Substitutions in a minibinder against a RidA family protein

The target is a RidA family protein from Chloroflexota.

Target sequence: MSLGSYWENLAAYARAVRTGRHVWASGTSAADERSQPVAIGNAYEQTHYILHEIERALQEGGAMRHDAVRTRIYLINEADWQAVAGAGAEFLGEVHPVDTLLVVASVIGAAYLAEIEAETYLSA

Starting binder sequence: ESSRIVHLDIYPDEDGRPRLEQTRYFSDDGDPPPRVELLSFERDRRRVRIRLRVDGEVQEISEPNNDRFLYTVDLPDGVRYYLFIRVR

Predicted structure:
């Protein structure tokens, strides 16, 4: 079943692709299944929402947060970096993927303060 | 438009019985948090099963075994909550 084709007209949501032992999660913003923004104005809550959606997508490919090897975080406002990093640390716990955090000019959708992508590797 | 986010911890008490604690609440419009009651909690190697009562409505959660869950509650009156559940 292709999740992306079924929901093409509903707006962006997390999805993943598995290739061998790699599971890739696409860039994800804090949009619910109805394409409505979640937690407008709150980067901490948006980050928690995003990371849960990413993990849900990764689980379709058989991966979990423990398998994370890389994250990339795209911020609109540099001042939000501590809130975003804090939410990430709370979500990931002892998992420490390599990470790149960047401030960008924009992401698609005015309500979104962050967009995150992730890569996982399934060990034996 | 409006988001209501409830952060919940489920953890064993001194006797090993599951307890629920609301640790954080966010609401765009300042609404008070819901009343949340833990009705049952079961975990095995494959799944976590949680029953909650949220503002009087029973919610049945069945997910692959994990430590953190996002569950969306749509109440009959149209109110929606996002529950961020941590099992520790």
């Amino acid at each position: 079943m292709s999740l992306g084709s079924y929901w093409e007209n509903l707006a962006a949501y997390a999805r993943a692709v598995r290739t061998g032992r790699h599971v890739w999660a696409s860039g994800t913003s804090a949009a619910d299944e109805r394409s409505q923004p979640v937690a407008i104005g709150n980067a901490y809550e948006q980050t928690h929402y995003i990371l849960h959606e990413i993990e849900r997508a990764l689980q379709e490919g058989g991966a979990m947060r423990h398998d994370a090897v890389r994250t990339r975080i795209y911020l609109i406002n540099e001042a939000d970096w501590q809130a975003v990093a804090g939410a990430g640390a709370e979500f990931l716990g002892e998992v420490h993927p390599v990470d790149t955090l960047l401030v960008v000019a924009s992401v698609i959708g005015a309500a979104y303060l962050a967009e995150i992508e992730a890569e996982t590797y399934l060990s034996a | 438009e409006s988001s209501r986010i409830v952060h919940l911890d489920i953890y064993p008490d001194e006797d090993g019985r599951p307890r629920l604690e609301q640790t954080r609440y966010f609401s765009d419009d300042g609404d008070p948090p819901p009343r949340v009651e833990l009705l049952s909690f079961e975990r095995d190697r494959r799944r976590v099963r949680i029953r909650l009562r949220v503002d009087g409505e029973v919610q049945e959660i069945s997910e692959p075994n994990n430590d953190r869950f996002l569950y969306t509650v749509d109440l009959p009156d149209g109110v929606r909550y996002y529950l961020f559940i941590r099992v520790r």

Every structure and outcome here is a computed view of the interface, and none comes from a laboratory measurement.

1. Does H7K, in the binder's first strand, strengthen its hold on the target? Prediction: No, binding gets much weaker than in the template, the best design so far, which at this point is the starting sequence. Binder H7 hydrogen-bonds to target E45 and packs against E45 and H48, both helical residues. Lysine might seem a natural partner for a glutamate, but the variant has no reliable modelled pose. A flexible chain probably cannot reproduce the way a compact ring combines packing with a directed hydrogen bond. H7 stays.

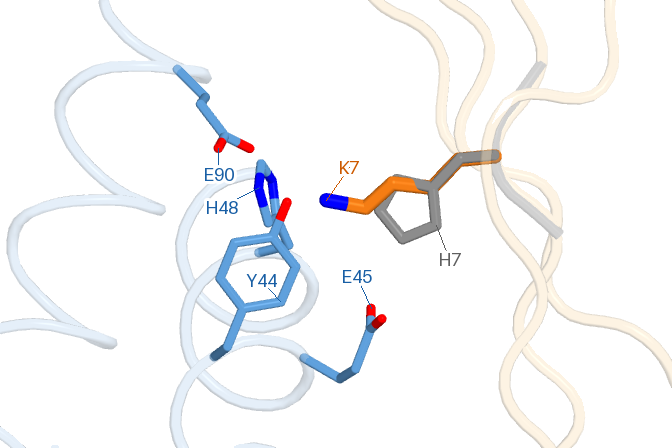
H7K laid onto the template's pose near target Y44, E45, H48 and E90, with the old side chain gray, the new one orange and target residues blue. The close-ups each come from a single predicted structure, whose polar contacts are dashed; some don't hold up in repeat predictions, and the text doesn't count them.

2. Is the effect of F26Y, in the binder's second strand, enhancing, neutral or detrimental for affinity? Prediction: Strongly detrimental. Binder F26 rests against target A39, N42 and E45, where a loop runs into a helix. Tyrosine adds only a hydroxyl, yet the complex can no longer be modelled with confidence. The site may lack room for that group or a partner for it, though there are no dependable new contacts to check this against. F26 stays.

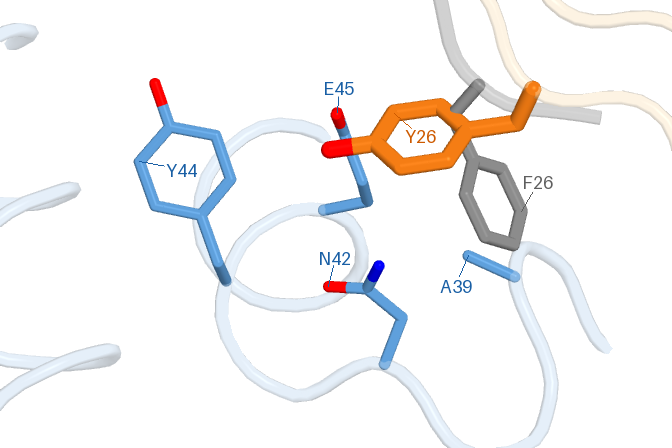
F26Y laid onto the template's pose beside target A39, N42, Y44 and E45.

3. Would you expect R68D, in the binder's sixth strand, to destabilise the complex? Prediction: No, the complex is likely stabilised. Binder R68 packs against target R65 and F91 and hydrogen-bonds to the backbone of E90 and F91, but it puts its positive charge next to that of R65. Aspartate gives up the links to E90 and F91, forming instead a salt bridge with R65 and a hydrogen bond to target H52. Elsewhere, binder I5 gains packing on target A39, while binder N66 loses its hydrogen bond to target E55. Turning repulsion into attraction with a well-placed side chain seems to outweigh the losses. This variant becomes the template.

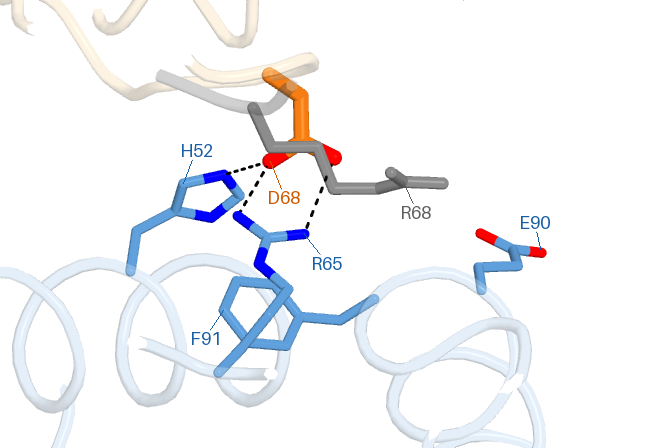
R68D with target H52, R65, E90 and F91.

4. Does Y82R, in the binder's seventh strand, leave binding unchanged? Prediction: No, binding falls sharply. Binder Y82 hydrogen-bonds to target D32 and packs against V38 and Y49, so it serves both a polar and a nonpolar patch. Arginine could in principle pair with D32, but no convincing pose emerges for the variant. The ring's fit against V38 and Y49 is probably something a long, charged side chain cannot replace. Y82 stays.

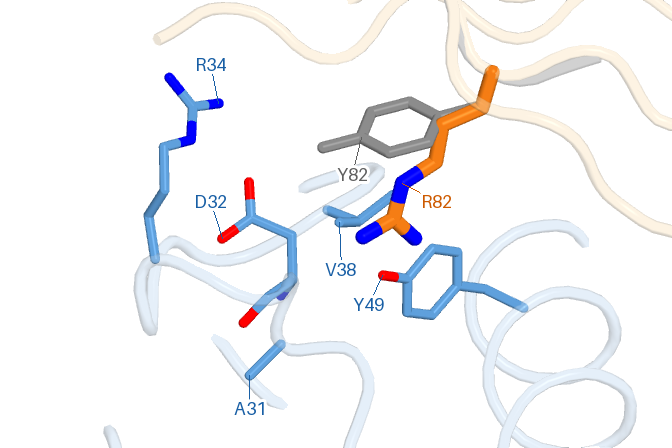
Y82R laid onto the template's pose among target A31, D32, R34, V38 and Y49.

5. In which direction does D28N, in a binder loop, push binding? Prediction: Upward. Binder D28 only grazes target I40, whereas N28 hydrogen-bonds to that residue's backbone. Asparagine is about the size of aspartate, but it is uncharged and can donate a hydrogen bond as well as accept one. That plausibly makes it a better partner for the backbone of this target loop. The new template carries both R68D and D28N.

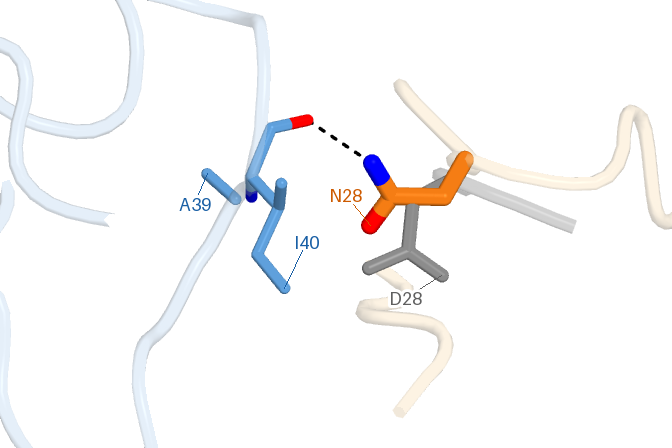
D28N beside target A39 and I40.

6. Does F69N, in the sixth strand, tighten the binder's grip on the target? Prediction: No, binding stays roughly where it was. Binder F69 makes only glancing contact with target H52, and the same is true of N69. Neighbouring side chains on a strand usually point in opposite directions, so this one probably faces away from the surface that D68 engages. The substitution is not kept.

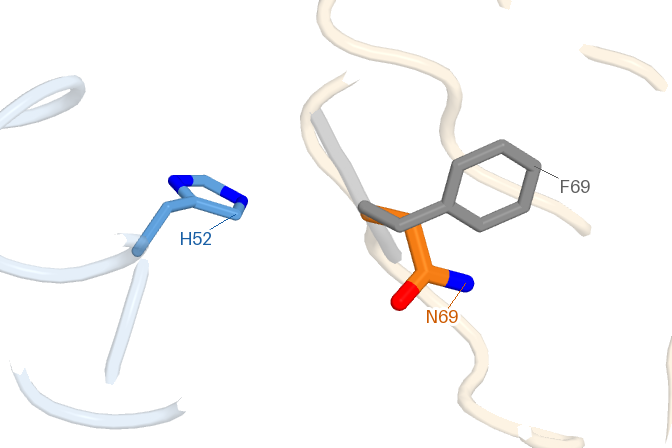
F69N near target H52.

7. How would you classify the effect of F84L, in the seventh strand, on affinity: enhancing, neutral or detrimental? Prediction: Detrimental. Binder F84 lies against H48, Y49 and H52 on a target helix. Leucine still reaches the histidines but loses Y49. Packing also drops away between binder I5 and target A39, binder H7 and target H48, and binder D68 and target R65, although binder N66 gains a hydrogen bond to target Q59. This patch of rings appears to want a broad aromatic face, with hydrophobicity alone falling short. F84 stays.

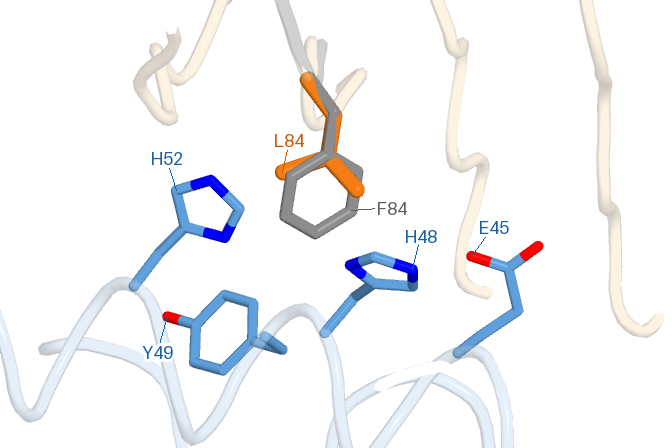
F84L with target E45, H48, Y49 and H52.

8. Would you expect L70Q, in the sixth strand, to make the complex less stable? Prediction: Yes, the complex is likely destabilised. Binder L70 packs on target Y49 and H52, and its backbone hydrogen-bonds to target R56. Glutamine keeps all of these contacts, so they do not explain the decline by themselves. Farther off, binder R86 loses its hydrogen bond to the backbone of target E90, and binder R80 gains packing on target R34. One possibility is that a polar amide is less comfortable than leucine against these rings. L70 stays.

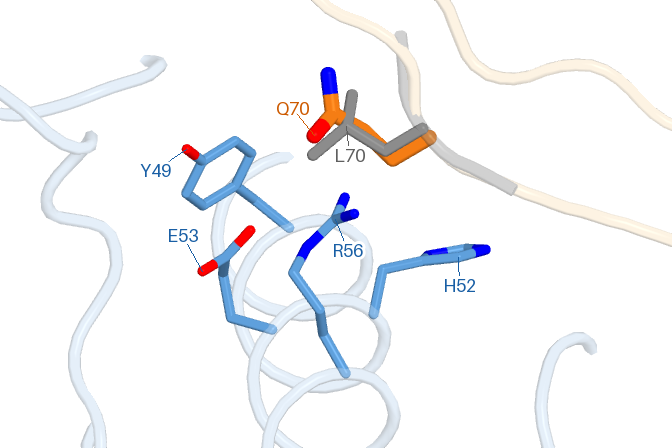
L70Q with target Y49, H52, E53 and R56.

9. Is binding unchanged by R80Y, in the seventh strand? Prediction: No, binding goes down steeply. Binder R80 forms salt bridges with D32 and E33 in a target loop, despite the positive R34 close by. Tyrosine hydrogen-bonds to E33 and packs on R34, but it cannot form salt bridges. New contacts appear, with binder E1 touching target Q36, and binder T72 and Y82 hydrogen-bonding to target E33 and R34 respectively. Meanwhile binder H7, D68 and R86 lose their respective packing on target H48, packing on R65 and hydrogen bond to E90. The gains apparently do not make up for the lost charge pairing and these wider changes. R80 stays.

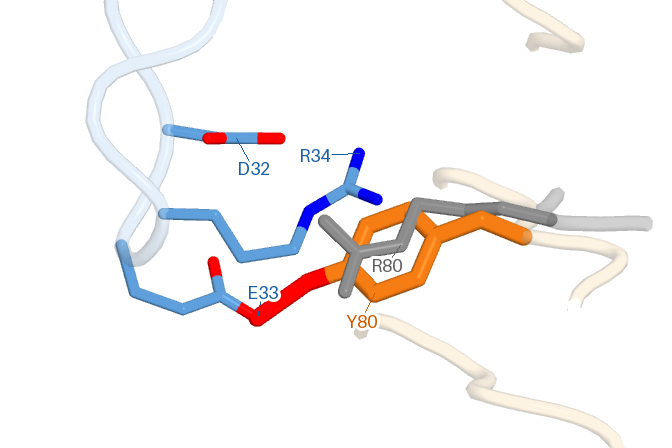
R80Y beside target D32, E33 and R34.

10. Which way does R80P, at the same binder position, move binding? Prediction: Far downward. Proline merely brushes target R34, the salt bridges to D32 and E33 are gone, and binder R86 again loses its hydrogen bond to the target E90 backbone. Proline also lacks the backbone NH that strands use for pairing, which may add to the damage. Since tyrosine fares badly too, the simplest shared explanation is the missing positive charge. R80 is retained.

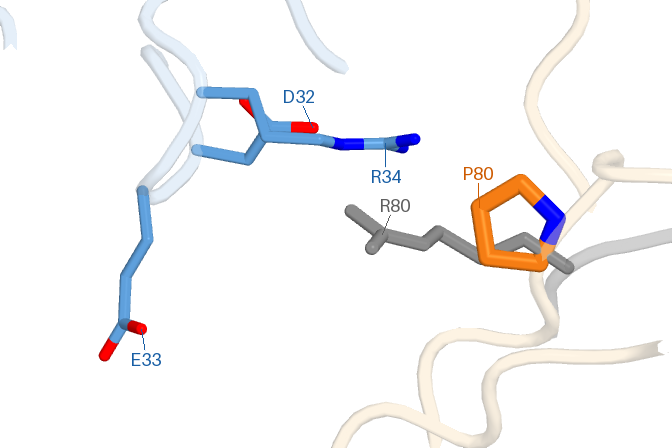
R80P beside target D32, E33 and R34.

11. Does D68E, in the sixth strand, strengthen the binder's hold? Prediction: No, binding gets much weaker. Binder E68 keeps the salt bridge and packing with target R65, but loses the hydrogen bond and packing that D68 has with target H52. The two acids differ by a single methylene, so reach seems to matter as well as charge. Of arginine, aspartate and glutamate, only aspartate engages H52 and R65 together. D68 stays.

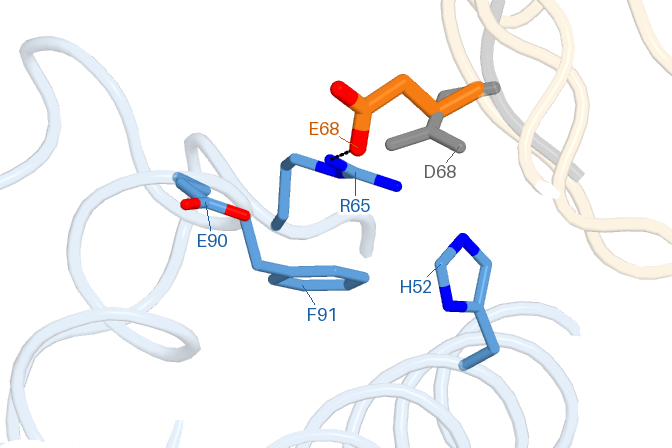
D68E with target H52, R65, E90 and F91.

12. Is S3W, in the binder's N-terminal loop, enhancing, neutral or detrimental for affinity? Prediction: Strongly detrimental. Binder S3 packs on target V38 and hydrogen-bonds to the backbone of A39. Tryptophan spreads across V38, A39 and I40, but the bond to A39 disappears, as does the one from binder N28 to the target I40 backbone. The bulky ring probably obstructs the close approach these hydrogen bonds need, and the extra packing does not compensate. S3 stays.

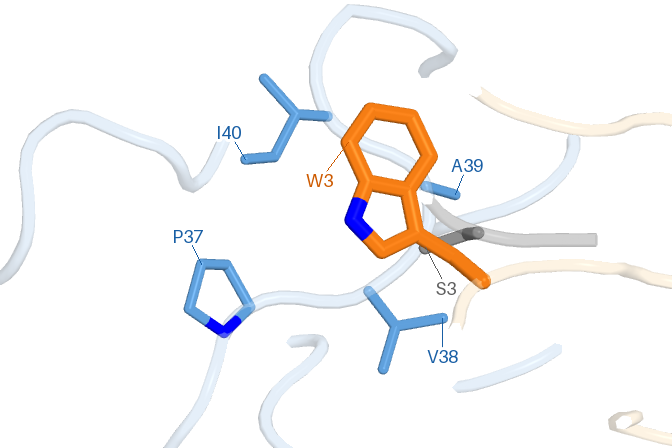
S3W along target P37, V38, A39 and I40.

13. Would you expect E1M, at the binder's N-terminus, to destabilise the complex? Prediction: No, stability likely stays about the same. Both glutamate and methionine make only marginal contact with target I40. Chain ends are often mobile, and exchanging a charge for a hydrophobic group seems to matter little when neither settles against the target. The template is unchanged.

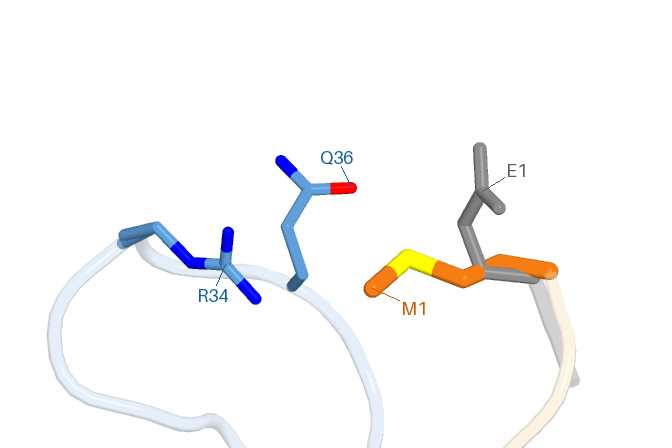
E1M near target R34 and Q36.

14. Does F26L, in the second strand, leave binding as it was? Prediction: No, binding goes down. Leucine keeps the packing of binder F26 on target N42 but loses A39 and E45. Nearby, binder I5 also comes away from target A39 and E45, and binder H7 from target H48. The phenyl ring therefore seems to help seat the first strand as well as making contacts of its own. F26 stays.

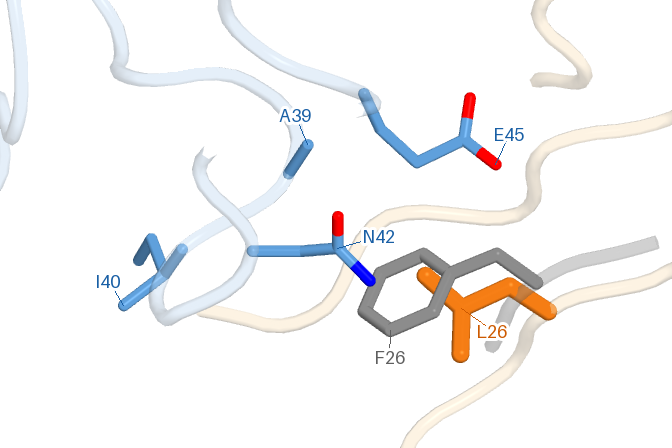
F26L with target A39, I40, N42 and E45.

15. In which direction does F26Q, at that same position, shift binding? Prediction: Steeply downward. Glutamine only skims target N42 and E45, where phenylalanine packs against both and against A39. Binder H7 also loses its packing on target H48, binder D68 its packing on target R65, and binder R86 its hydrogen bond to the target E90 backbone. Taken together, the variants at position 26 suggest that the site wants a nonpolar ring: smaller leucine costs something, and glutamine and tyrosine, with their polar tips, cost much more. F26 is retained.

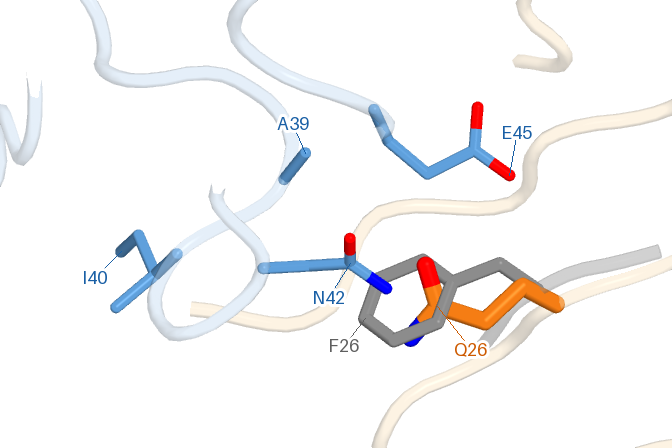
F26Q with target A39, I40, N42 and E45.

16. Does I5L, in the first strand, help the binder hold onto the target? Prediction: No, binding stays roughly level. Binder I5 packs on target A39 and E45, and leucine keeps both while also reaching V38. The two side chains match in size and are similarly hydrophobic, which probably makes them interchangeable here. The added contact brings no clear predicted gain, and I5 stays.

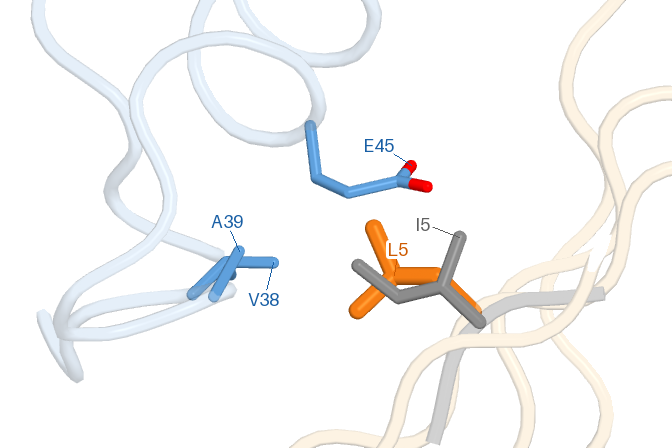
I5L with target V38, A39 and E45.

17. Would you class D74N, in the sixth strand, as enhancing, neutral or detrimental for affinity? Prediction: Neutral. Neither side chain at binder position 74 makes lasting contact with the target, and the only change is that binder R80 gains packing on target R34. The same exchange helps at position 28, presumably because the amide there has a target backbone group within reach. This substitution is not kept.

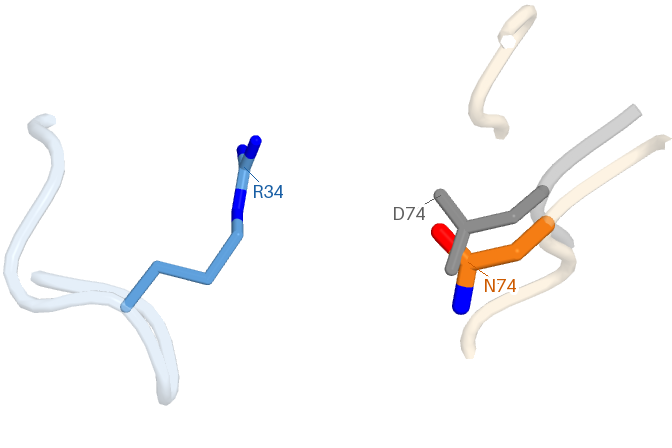
D74N near target R34.

The best design overall is the variant from step 5, which carries R68D and D28N. It has a confidently modelled interface and is predicted to bind far better than the starting design.

Final binder sequence: ESSRIVHLDIYPDEDGRPRLEQTRYFSNDGDPPPRVELLSFERDRRRVRIRLRVDGEVQEISEPNNDDFLYTVDLPDGVRYYLFIRVR

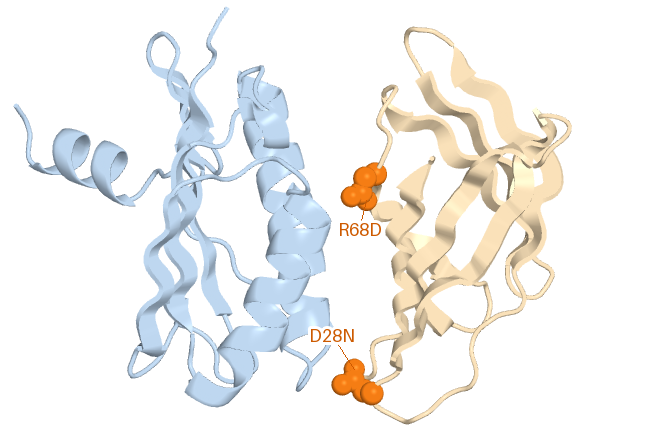
The whole final complex, with the target pale blue, the binder pale orange and the side chains that differ from the start shown as orange spheres.

Against the target helix that carries E45, H48, Y49 and H52, the predictions favor rings and nonpolar side chains on the binder: histidine at 7, phenylalanine at 26 and 84, leucine at 70, and isoleucine or leucine at 5. Tyrosine at 82 links target Y49 and V38 to D32. On either side of this patch they favor complementary charges, with arginine at 80 facing target D32 and E33, and aspartate at 68, whose length suits both target R65 and H52. Along the target loop at A39 and I40, they favor small polar side chains that hydrogen-bond to its backbone, namely serine at 3 and asparagine at 28.

The predictions argue against trading the binder's interface rings for smaller or more flexible side chains, placing polar groups at 26 or 70, adding bulk at 3, removing the charge at 80, or using arginine or the longer acid at 68. Binder positions 1, 69 and 74 have little or no contact with the target, and the substitutions tried there leave predicted binding about the same.